Target, thioredoxin from Oscillospiraceae: MIVNLDKNSFKTAIQSEKPILVDFWASWCAPCMMQGEILHQLDEKYPDLQIGKVNVDENRELAMQFRVDSIPTMILFKNNKPLELLIGLRPTDALLELFKKHGASV

Starting nanobody (VHH), numbered sequentially along the chain: EVQLVESGGGLVQAGGSLRLFCAASGFTKSDYGMAWLRQAPGKRREWVALIFPPGETEYADSVKDRFTISRDNAKNTVSLQMNSLKPEDTAIYFCARVDERNRALWGQGTQVTVSS

This is the structural model for those sequences.
């Protein structure tokens, strides 16, 4: 399931005992739009995977907090802990491997 | 100076095939993600296929199993084999270099027209 996150919903989402991949993006970022389509197709195939999207133009404080200085950037969280950092565009198999590593059923 | 030039477009009947080519200069293609995108009249530009530096590929669902992206490192080219073409595949096709820092560079495009 893909959800758009703001400061408050982000804080709740990353507390999950299941891994959540958080994608930091912006509409002016062409590679971000490509990554978003990959995430959409991933979600269609694996709807139980948790994916959050943070628009950095609407959530500048979150982007600064996690030192997101280039996009797309994805961070995998579980139990309120950042577990993986992915900078740049990533293929489906790389994302699935990280979800599996951290306890998701894929 | 980085330049991308697409070629191989044209008119083809539905069910037919075309192969598009992307010639690049000013960088080594194997060091970057490369993509094909397309834009049909009145539509937003959409991605079609990606190939990553190690060689992994990704496809839009609408073209999966019909299109194949490949890289020829000896010729420094990227190509898109398009099979089982449909009228809905009619678009201008663009080759792009995908920069990890929020940019994509693309060429002028090549027209593909699929007649029914």
């Amino acid at each position: 399931m893909i959800v758009n996150l703001d400061k408050n919903s982000f804080k709740t989402a990353i507390q999950s005992e299941k891994p959540i991949l958080v994608d930091f993006w912006a509409s002016w970022c062409a590679p971000c739009m490509m990554q978003g389509e990959i995430l959409h197709q991933l979600d269609e195939k694996y709807p139980d995977l948790q994916i959050g999207k943070v628009n950095v133009d609407e959530n500048r404080e979150l982007a600064m907090q996690f030192r997101v200085d280039s996009i797309p950037t994805m961070i995998l969280f579980k139990n309120n802990k950042p577990l993986e950092l992915l900078i740049g565009l990533r293929p489906t198999d790389a994302l699935l491997e990280l979800f599996k590593k951290h306890g998701a059923s894929v | 100076e980085v330049q991308l030039v697409e070629s191989g477009g044209g008119l083809v009947q539905a069910g037919g095939s075309l192969r598009l080519f992307c010639a690049a200069s000013g960088f080594t293609k194997s060091d970057y993600g490369m993509a094909w995108l397309r834009q049909a009249p009145g539509k937003r530009r959409e991605w079609v296929a990606l190939i990553f530096p190690p060689g992994e590929t990704e496809y839009a669902d609408s073209v999966k199993d019909r299109f194949t992206i490949s890289r020829d490192n000896a010729k420094n080219t990227v190509s898109l084999q398009m099979n089982s073409l449909k009228p809905e595949d009619t678009a201008i096709y663009f080759c792009a270099r995908v920069d990890e820092r929020n940019r994509a560079l693309w060429g002028q495009g090549t027209q593909v027209t699929v007649s029914s």

All structures, and every verdict on whether a change strengthened, weakened or preserved binding, were computed rather than measured.

## Variant 1: E56V

E56V, in CDR2, decreased predicted affinity. The binder's Glu56 had rested against target Pro91, and with valine the complex could not be modelled reliably. The shorter, branched side chain may have lacked the reach to cover the proline ring.

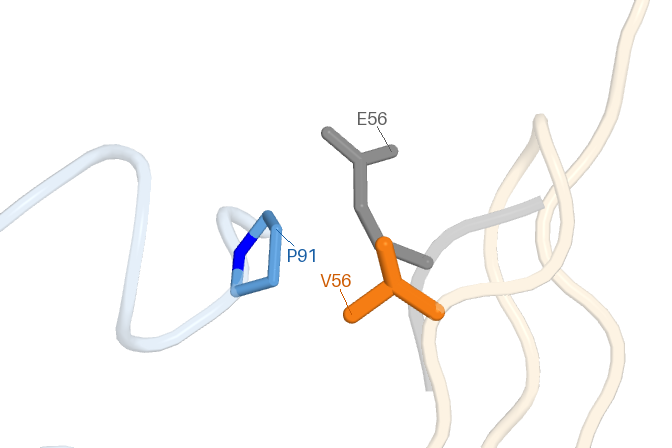
E56V beside target Pro91, with the old side chain in gray, the new one in orange and target residues in blue. These views use one predicted model apiece and draw its polar contacts as dashes; a bond that most other predictions lack is treated as absent in the text.

## Variant 2: L50I and F52E

Together, the CDR2 changes L50I and F52E were predicted to destabilize the complex. In the parent sequence, Leu50 touched target Leu89, and Phe52 lay across target Leu89, Arg90 and Pro91. The variant had no dependable binding geometry. Placing a charge on this largely nonpolar patch was plausibly costly, but the two effects were not separated.

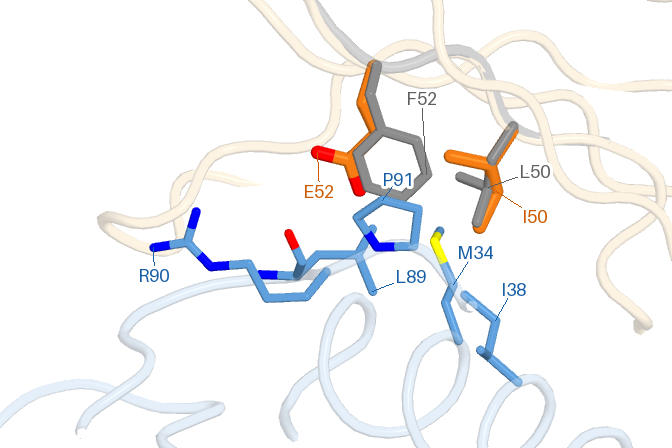
L50I and F52E, overlaid on the parent's pose, with target Met34, Ile38, Leu89, Arg90 and Pro91.

## Variant 3: L50F

Predicted affinity decreased with L50F alone. Leucine at this CDR2 position had met target Leu89, whereas the phenylalanine variant could not be placed with confidence. Both side chains are hydrophobic, so the size or shape of the ring was the likelier problem.

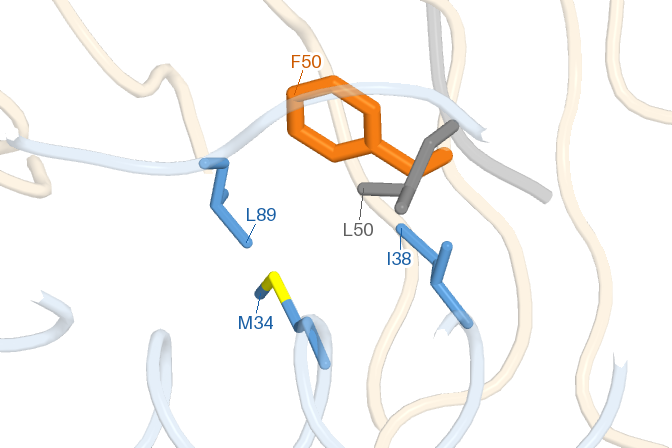
L50F among target Met34, Ile38 and Leu89.

## Variant 4: F52Y and Y59F

Combining F52Y and Y59F in CDR2 decreased predicted affinity sharply. Phe52 had covered target Leu89 to Pro91, and Tyr59 had formed a backbone hydrogen bond to target Gln41. No trustworthy structure emerged for the variant. A backbone bond should not require the tyrosine hydroxyl, which cast suspicion on F52Y without isolating it.

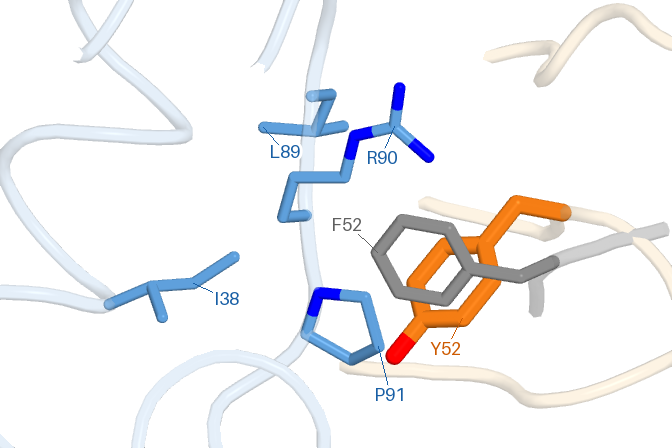
F52Y with target Ile38, Leu89, Arg90 and Pro91.

## Variant 5: N102V

In CDR3, N102V was predicted to destabilize the complex. Asn102 had sat against target Trp28 and Cys29, and where valine would sit remained uncertain. The position may have needed asparagine's polar amide or its tolerance of unusual loop geometry.

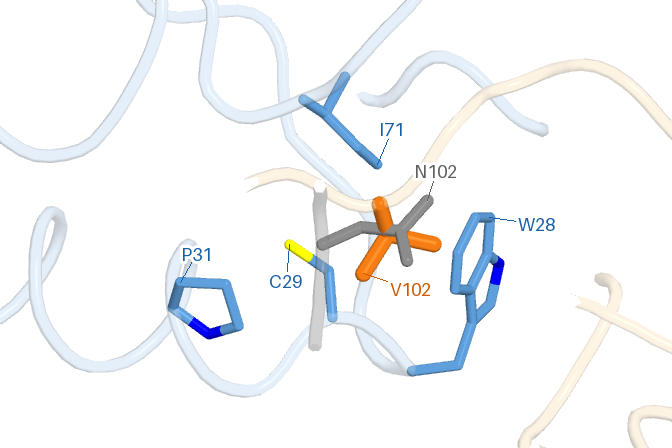
N102V near target Trp28, Cys29, Pro31 and Ile71.

## Variant 6: R103Y

The neighbouring CDR3 change R103Y decreased predicted affinity. Arg103 had only grazed target Pro31, and the tyrosine variant gave no reliable model, so the contacts did not explain the loss.

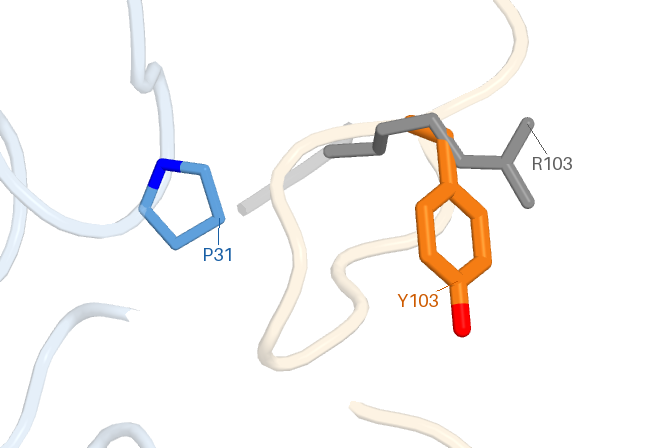
R103Y beside target Pro31.

## Variant 7: G33I

G33I, in CDR1, increased predicted affinity greatly and was carried into the parent sequence. Glycine had made no lasting contact, while isoleucine reached target Leu89. Elsewhere, binder Trp47 and Leu50 gained contact with target Met34 as binder Val98 lost it, and binder Asn102 met target Pro72. The new aliphatic side chain probably filled a gap beside Leu89 and let the surrounding hydrophobic residues settle more closely.

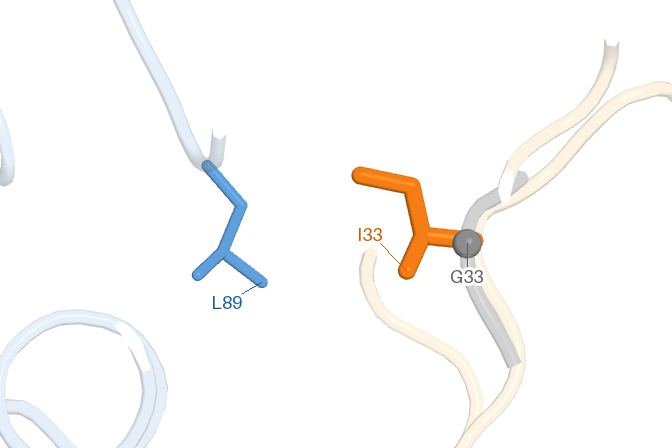
G33I beside target Leu89.

## Variant 8: A104V

The CDR3 change A104V was predicted to stabilize the complex, and it joined G33I in the parent sequence. Alanine had no consistent partner, but valine packed against target Pro31. Binder Asn102 also gained a hydrogen bond to the backbone of target Pro72, and binder Asp61 now bonded to target Gln41 through its side chain instead of its backbone. A small addition of nonpolar bulk seemed enough to reach the proline ring.

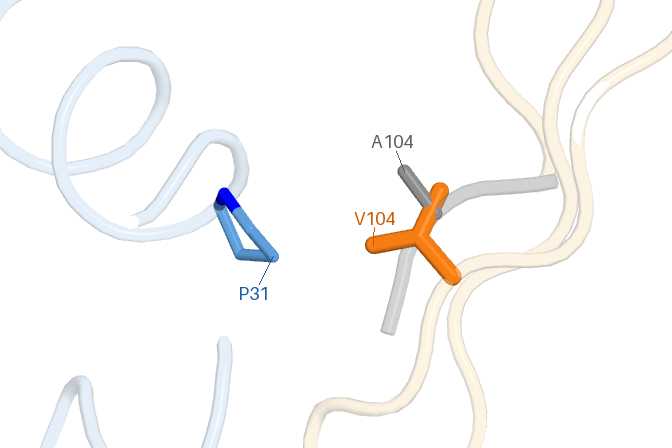
A104V beside target Pro31.

## Variant 9: F52Y

Made on its own, F52Y was predicted to destabilize the complex severely. The parent's Phe52 lay on target Leu89, Arg90 and Pro91, and adding a hydroxyl left no convincing bound arrangement. That polar group may have faced nonpolar surroundings without a hydrogen-bond partner, which would also fit variant 4.

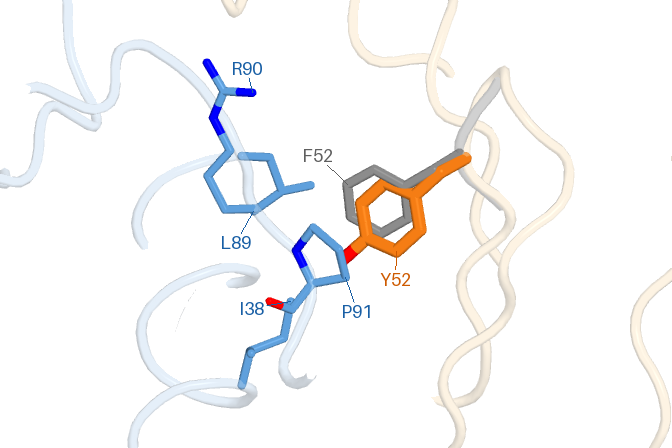
F52Y among target Ile38, Leu89, Arg90 and Pro91.

## Variant 10: Y59T and N102I

A large decrease in predicted affinity followed Y59T in CDR2 and N102I in CDR3. Thr59 only brushed target Gln41, losing the backbone hydrogen bond that Tyr59 had made. In this parent, Asn102 packed against target Ile71 and Pro72 and hydrogen-bonded to their backbone. Isoleucine touched target Trp28, Cys29 and Ile71 but made no such bonds.

Binder Val98 also traded target Leu89 for Met34, while binder Ala35 and Trp106 lost target Met34 and Ala30, respectively. The new nonpolar contacts apparently did not make up for these losses, though neither change could be blamed alone.

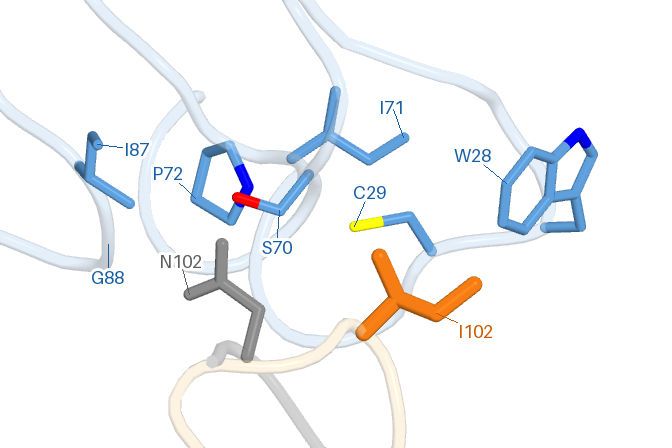
N102I with target Trp28, Cys29, Ser70, Ile71, Pro72, Ile87 and Gly88.

## Variant 11: F52L

F52L decreased predicted affinity steeply. Leucine kept this CDR2 position hydrophobic, yet the variant could not be positioned reliably on the target. Spanning target Leu89, Arg90 and Pro91 probably took the broad, flat face of an aromatic ring.

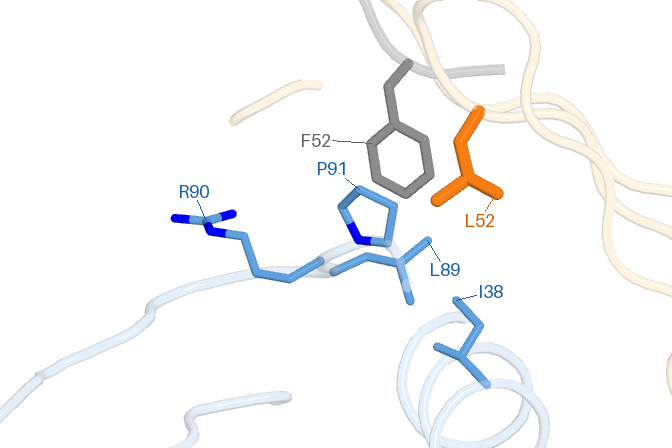
F52L with target Ile38, Leu89, Arg90 and Pro91.

## Variant 12: E58S

Shortening a CDR2 side chain with E58S was predicted to destabilize the complex greatly. Glu58 had packed against target Ile38 and Pro91 and hydrogen-bonded to both the backbone and the side chain of target Thr92. Serine kept only a glancing contact with Ile38. Although polar, it appeared too short to supply either the packing or the bonds.

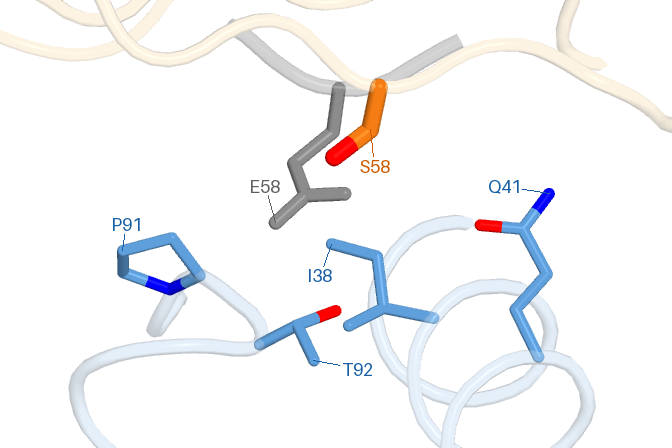
E58S with target Ile38, Gln41, Pro91 and Thr92.

## Variant 13: I33Y

Predicted affinity decreased markedly with I33Y in CDR1. Tyrosine touched target Leu89, as isoleucine had, and added a hydrogen bond to its backbone, but binder Leu50 lost target Met34. Taken with variant 7, this suggested a space suited to a medium aliphatic side chain, where a large ring disturbed nearby packing despite the extra bond.

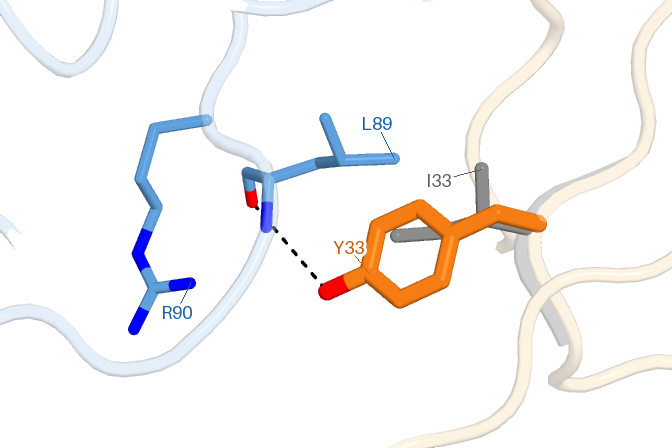
I33Y beside target Leu89 and Arg90.

## Variant 14: L50V and E58F

The CDR2 pair L50V and E58F was predicted to destabilize the complex strongly. Leu50 had bridged target Met34 and Leu89, and Glu58 had held target Thr92 while lying against Ile38 and Pro91. The variant's structure was too uncertain to interpret. Valine has less reach than leucine, and phenylalanine cannot form glutamate's hydrogen bonds, so either change could have contributed.

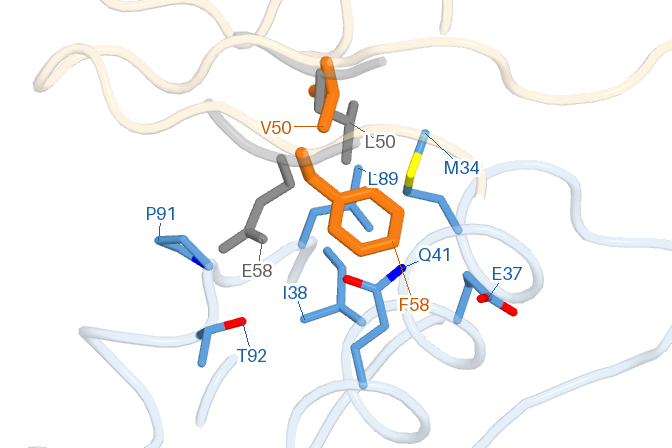
L50V and E58F with target Met34, Glu37, Ile38, Gln41, Leu89, Pro91 and Thr92.

## Variant 15: F52W and N102G

With F52W in CDR2 and N102G in CDR3, predicted affinity decreased sharply. Tryptophan retained the contacts with target Leu89, Arg90 and Pro91 and added a hydrogen bond to the Leu89 backbone. Glycine gave up asparagine's bonds and packing at target Ile71 and Pro72, merely skimming Pro31 and Ile71. The binder also shifted, and its Ala35 left target Met34. Losing Asn102 was the more visible damage, but a cost from the larger ring could not be excluded.

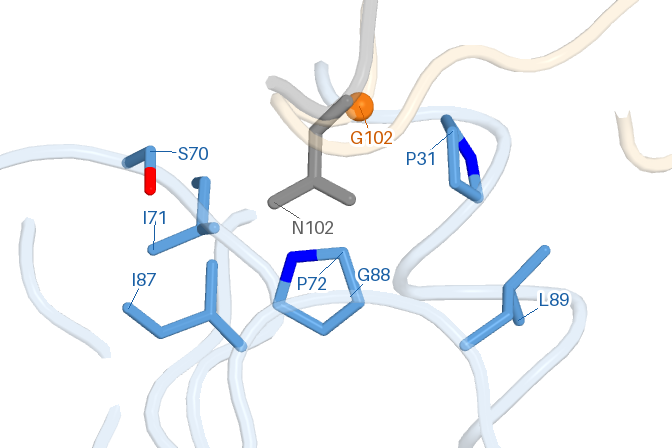
N102G with target Pro31, Ser70 to Pro72, and Ile87 to Leu89.

## Variant 16: V104F

V104F, in CDR3, brought a large decrease in predicted affinity. Phenylalanine kept valine's contact with target Pro31 and extended to Met34. However, binder Ala35, Trp47 and Val98 lost target Met34, Ile38 and Pro31, respectively. Binder Asn102 picked up Pro31, and binder Asp61 gained a backbone hydrogen bond to target Glu37, which also brought their negative charges close. The ring seemed to win its own contact by displacing its neighbours.

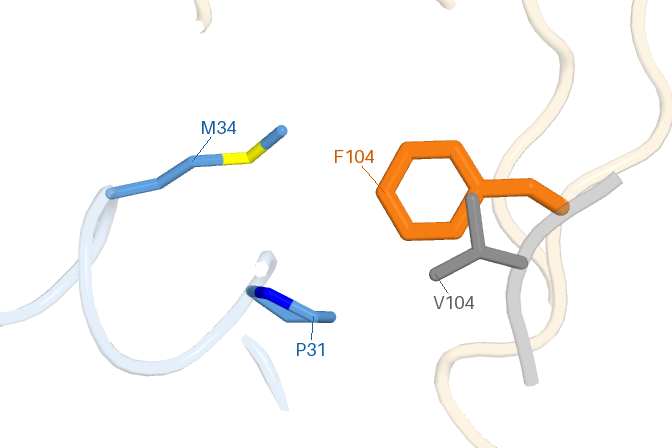
V104F beside target Pro31 and Met34.

## Variant 17: V98N and R101H

Two CDR3 changes, V98N and R101H, were together predicted to destabilize the complex severely. Val98 had packed against target Pro31 and Leu89, while Arg101 had scarcely reached target Ser70. No reliable complex was obtained. A polar amide between two nonpolar residues was a plausible cause, although V98N was not tested alone.

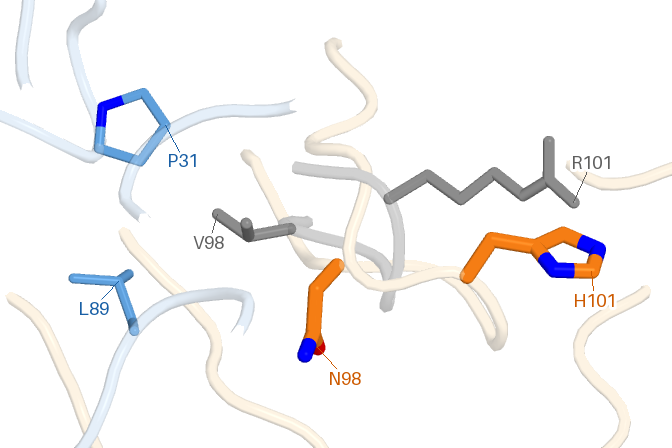
V98N and R101H with target Pro31 and Leu89.

## Variant 18: K29V and P54E

With K29V in CDR1 and P54E in CDR2, predicted affinity increased, and both changes entered the parent sequence. Neither position touched the target consistently before or after, so direct contacts did not explain the gain. Loop shape or the more negative net charge may have mattered, and the credit could not be divided.

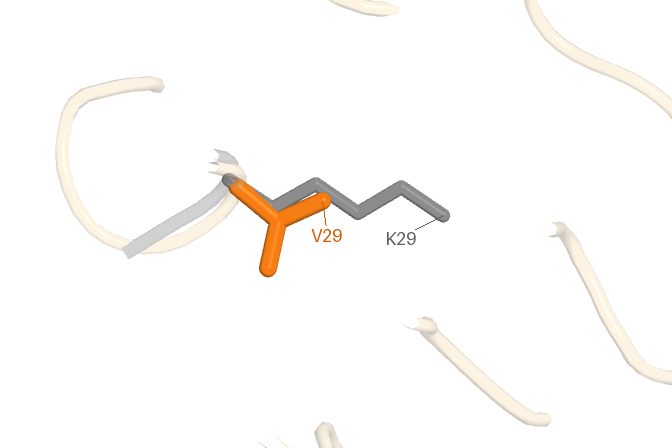
K29V, with no target residue near enough to be drawn.

## Variant 19: F52W and N102I

Pairing F52W in CDR2 with N102I in CDR3 decreased predicted affinity greatly. Trp52 again covered target Leu89 to Pro91 and bonded to the Leu89 backbone. Asn102 had hydrogen-bonded to target Ser70 as well as the backbone of Ile71 and Pro72, whereas isoleucine only grazed target Pro31. Binder Ala35 and Leu50 lost target Met34 as binder Val98 gained it, and binder Glu58 lost target Pro91. Because tryptophan was only ever tried alongside a replacement of Asn102, its own effect remained unresolved.

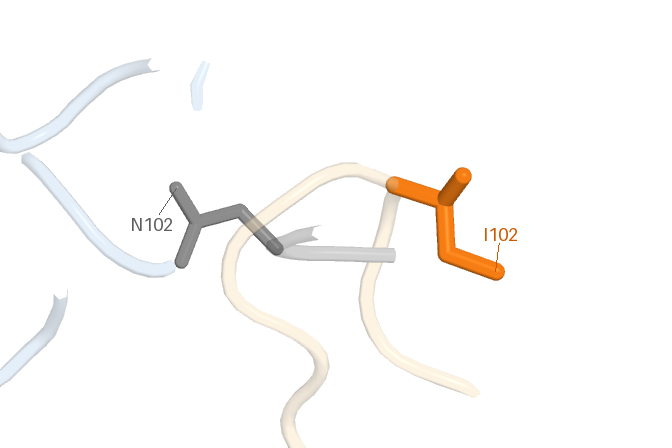
N102I, with the parent binder overlaid on the variant's pose and no target residue near enough to be drawn.

## The resulting design

The best design carried K29V, G33I, P54E and A104V. Its predicted affinity was far higher than that of the starting nanobody, and its interface was modelled with confidence.

Final sequence: EVQLVESGGGLVQAGGSLRLFCAASGFTVSDYIMAWLRQAPGKRREWVALIFPEGETEYADSVKDRFTISRDNAKNTVSLQMNSLKPEDTAIYFCARVDERNRVLWGQGTQVTVSS

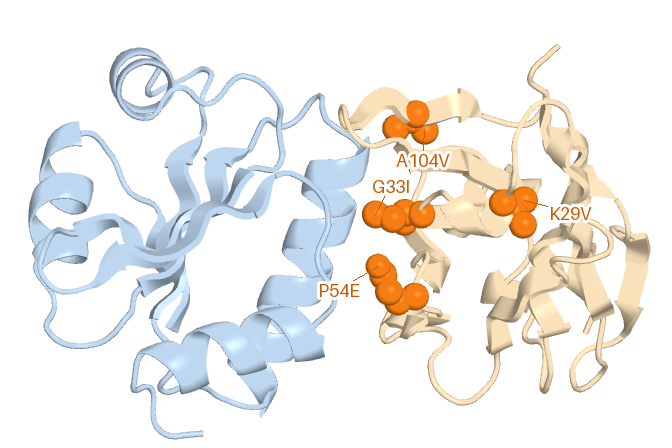
The final complex, with the target in pale blue, the binder in pale orange and side chains that differ from the start as orange spheres.

## What the predictions favored

The predictions favored closely fitted hydrophobic cover over target Pro31, Met34 and Leu89. On the binder, this meant a medium aliphatic side chain at position 33 (isoleucine) and a small branched one at 104 (valine). Leu50 and Val98 completed the patch, with Ala35 and the framework residues Leu37 and Trp47, which were never varied, gathered around target Met34. Phenylalanine was the preferred residue at binder position 52, across target Leu89 to Pro91.

Around that patch, the models favored polar side chains with the reach to form hydrogen bonds: binder Glu58 to target Thr92, and binder Asn102 to target Ser70 and the backbone of Ile71 and Pro72. They also supported keeping the binder's Glu56 and Arg103, and retaining its Val29 and Glu54 as a pair.

The binder changes to avoid were the aromatic rings tried at 33, 50 and 104, tyrosine or leucine at 52, a short side chain at 58, and loss of the amide at 102. An added contact or hydrogen bond did not increase predicted affinity when it came with a bulky ring and the loss of neighbouring packing.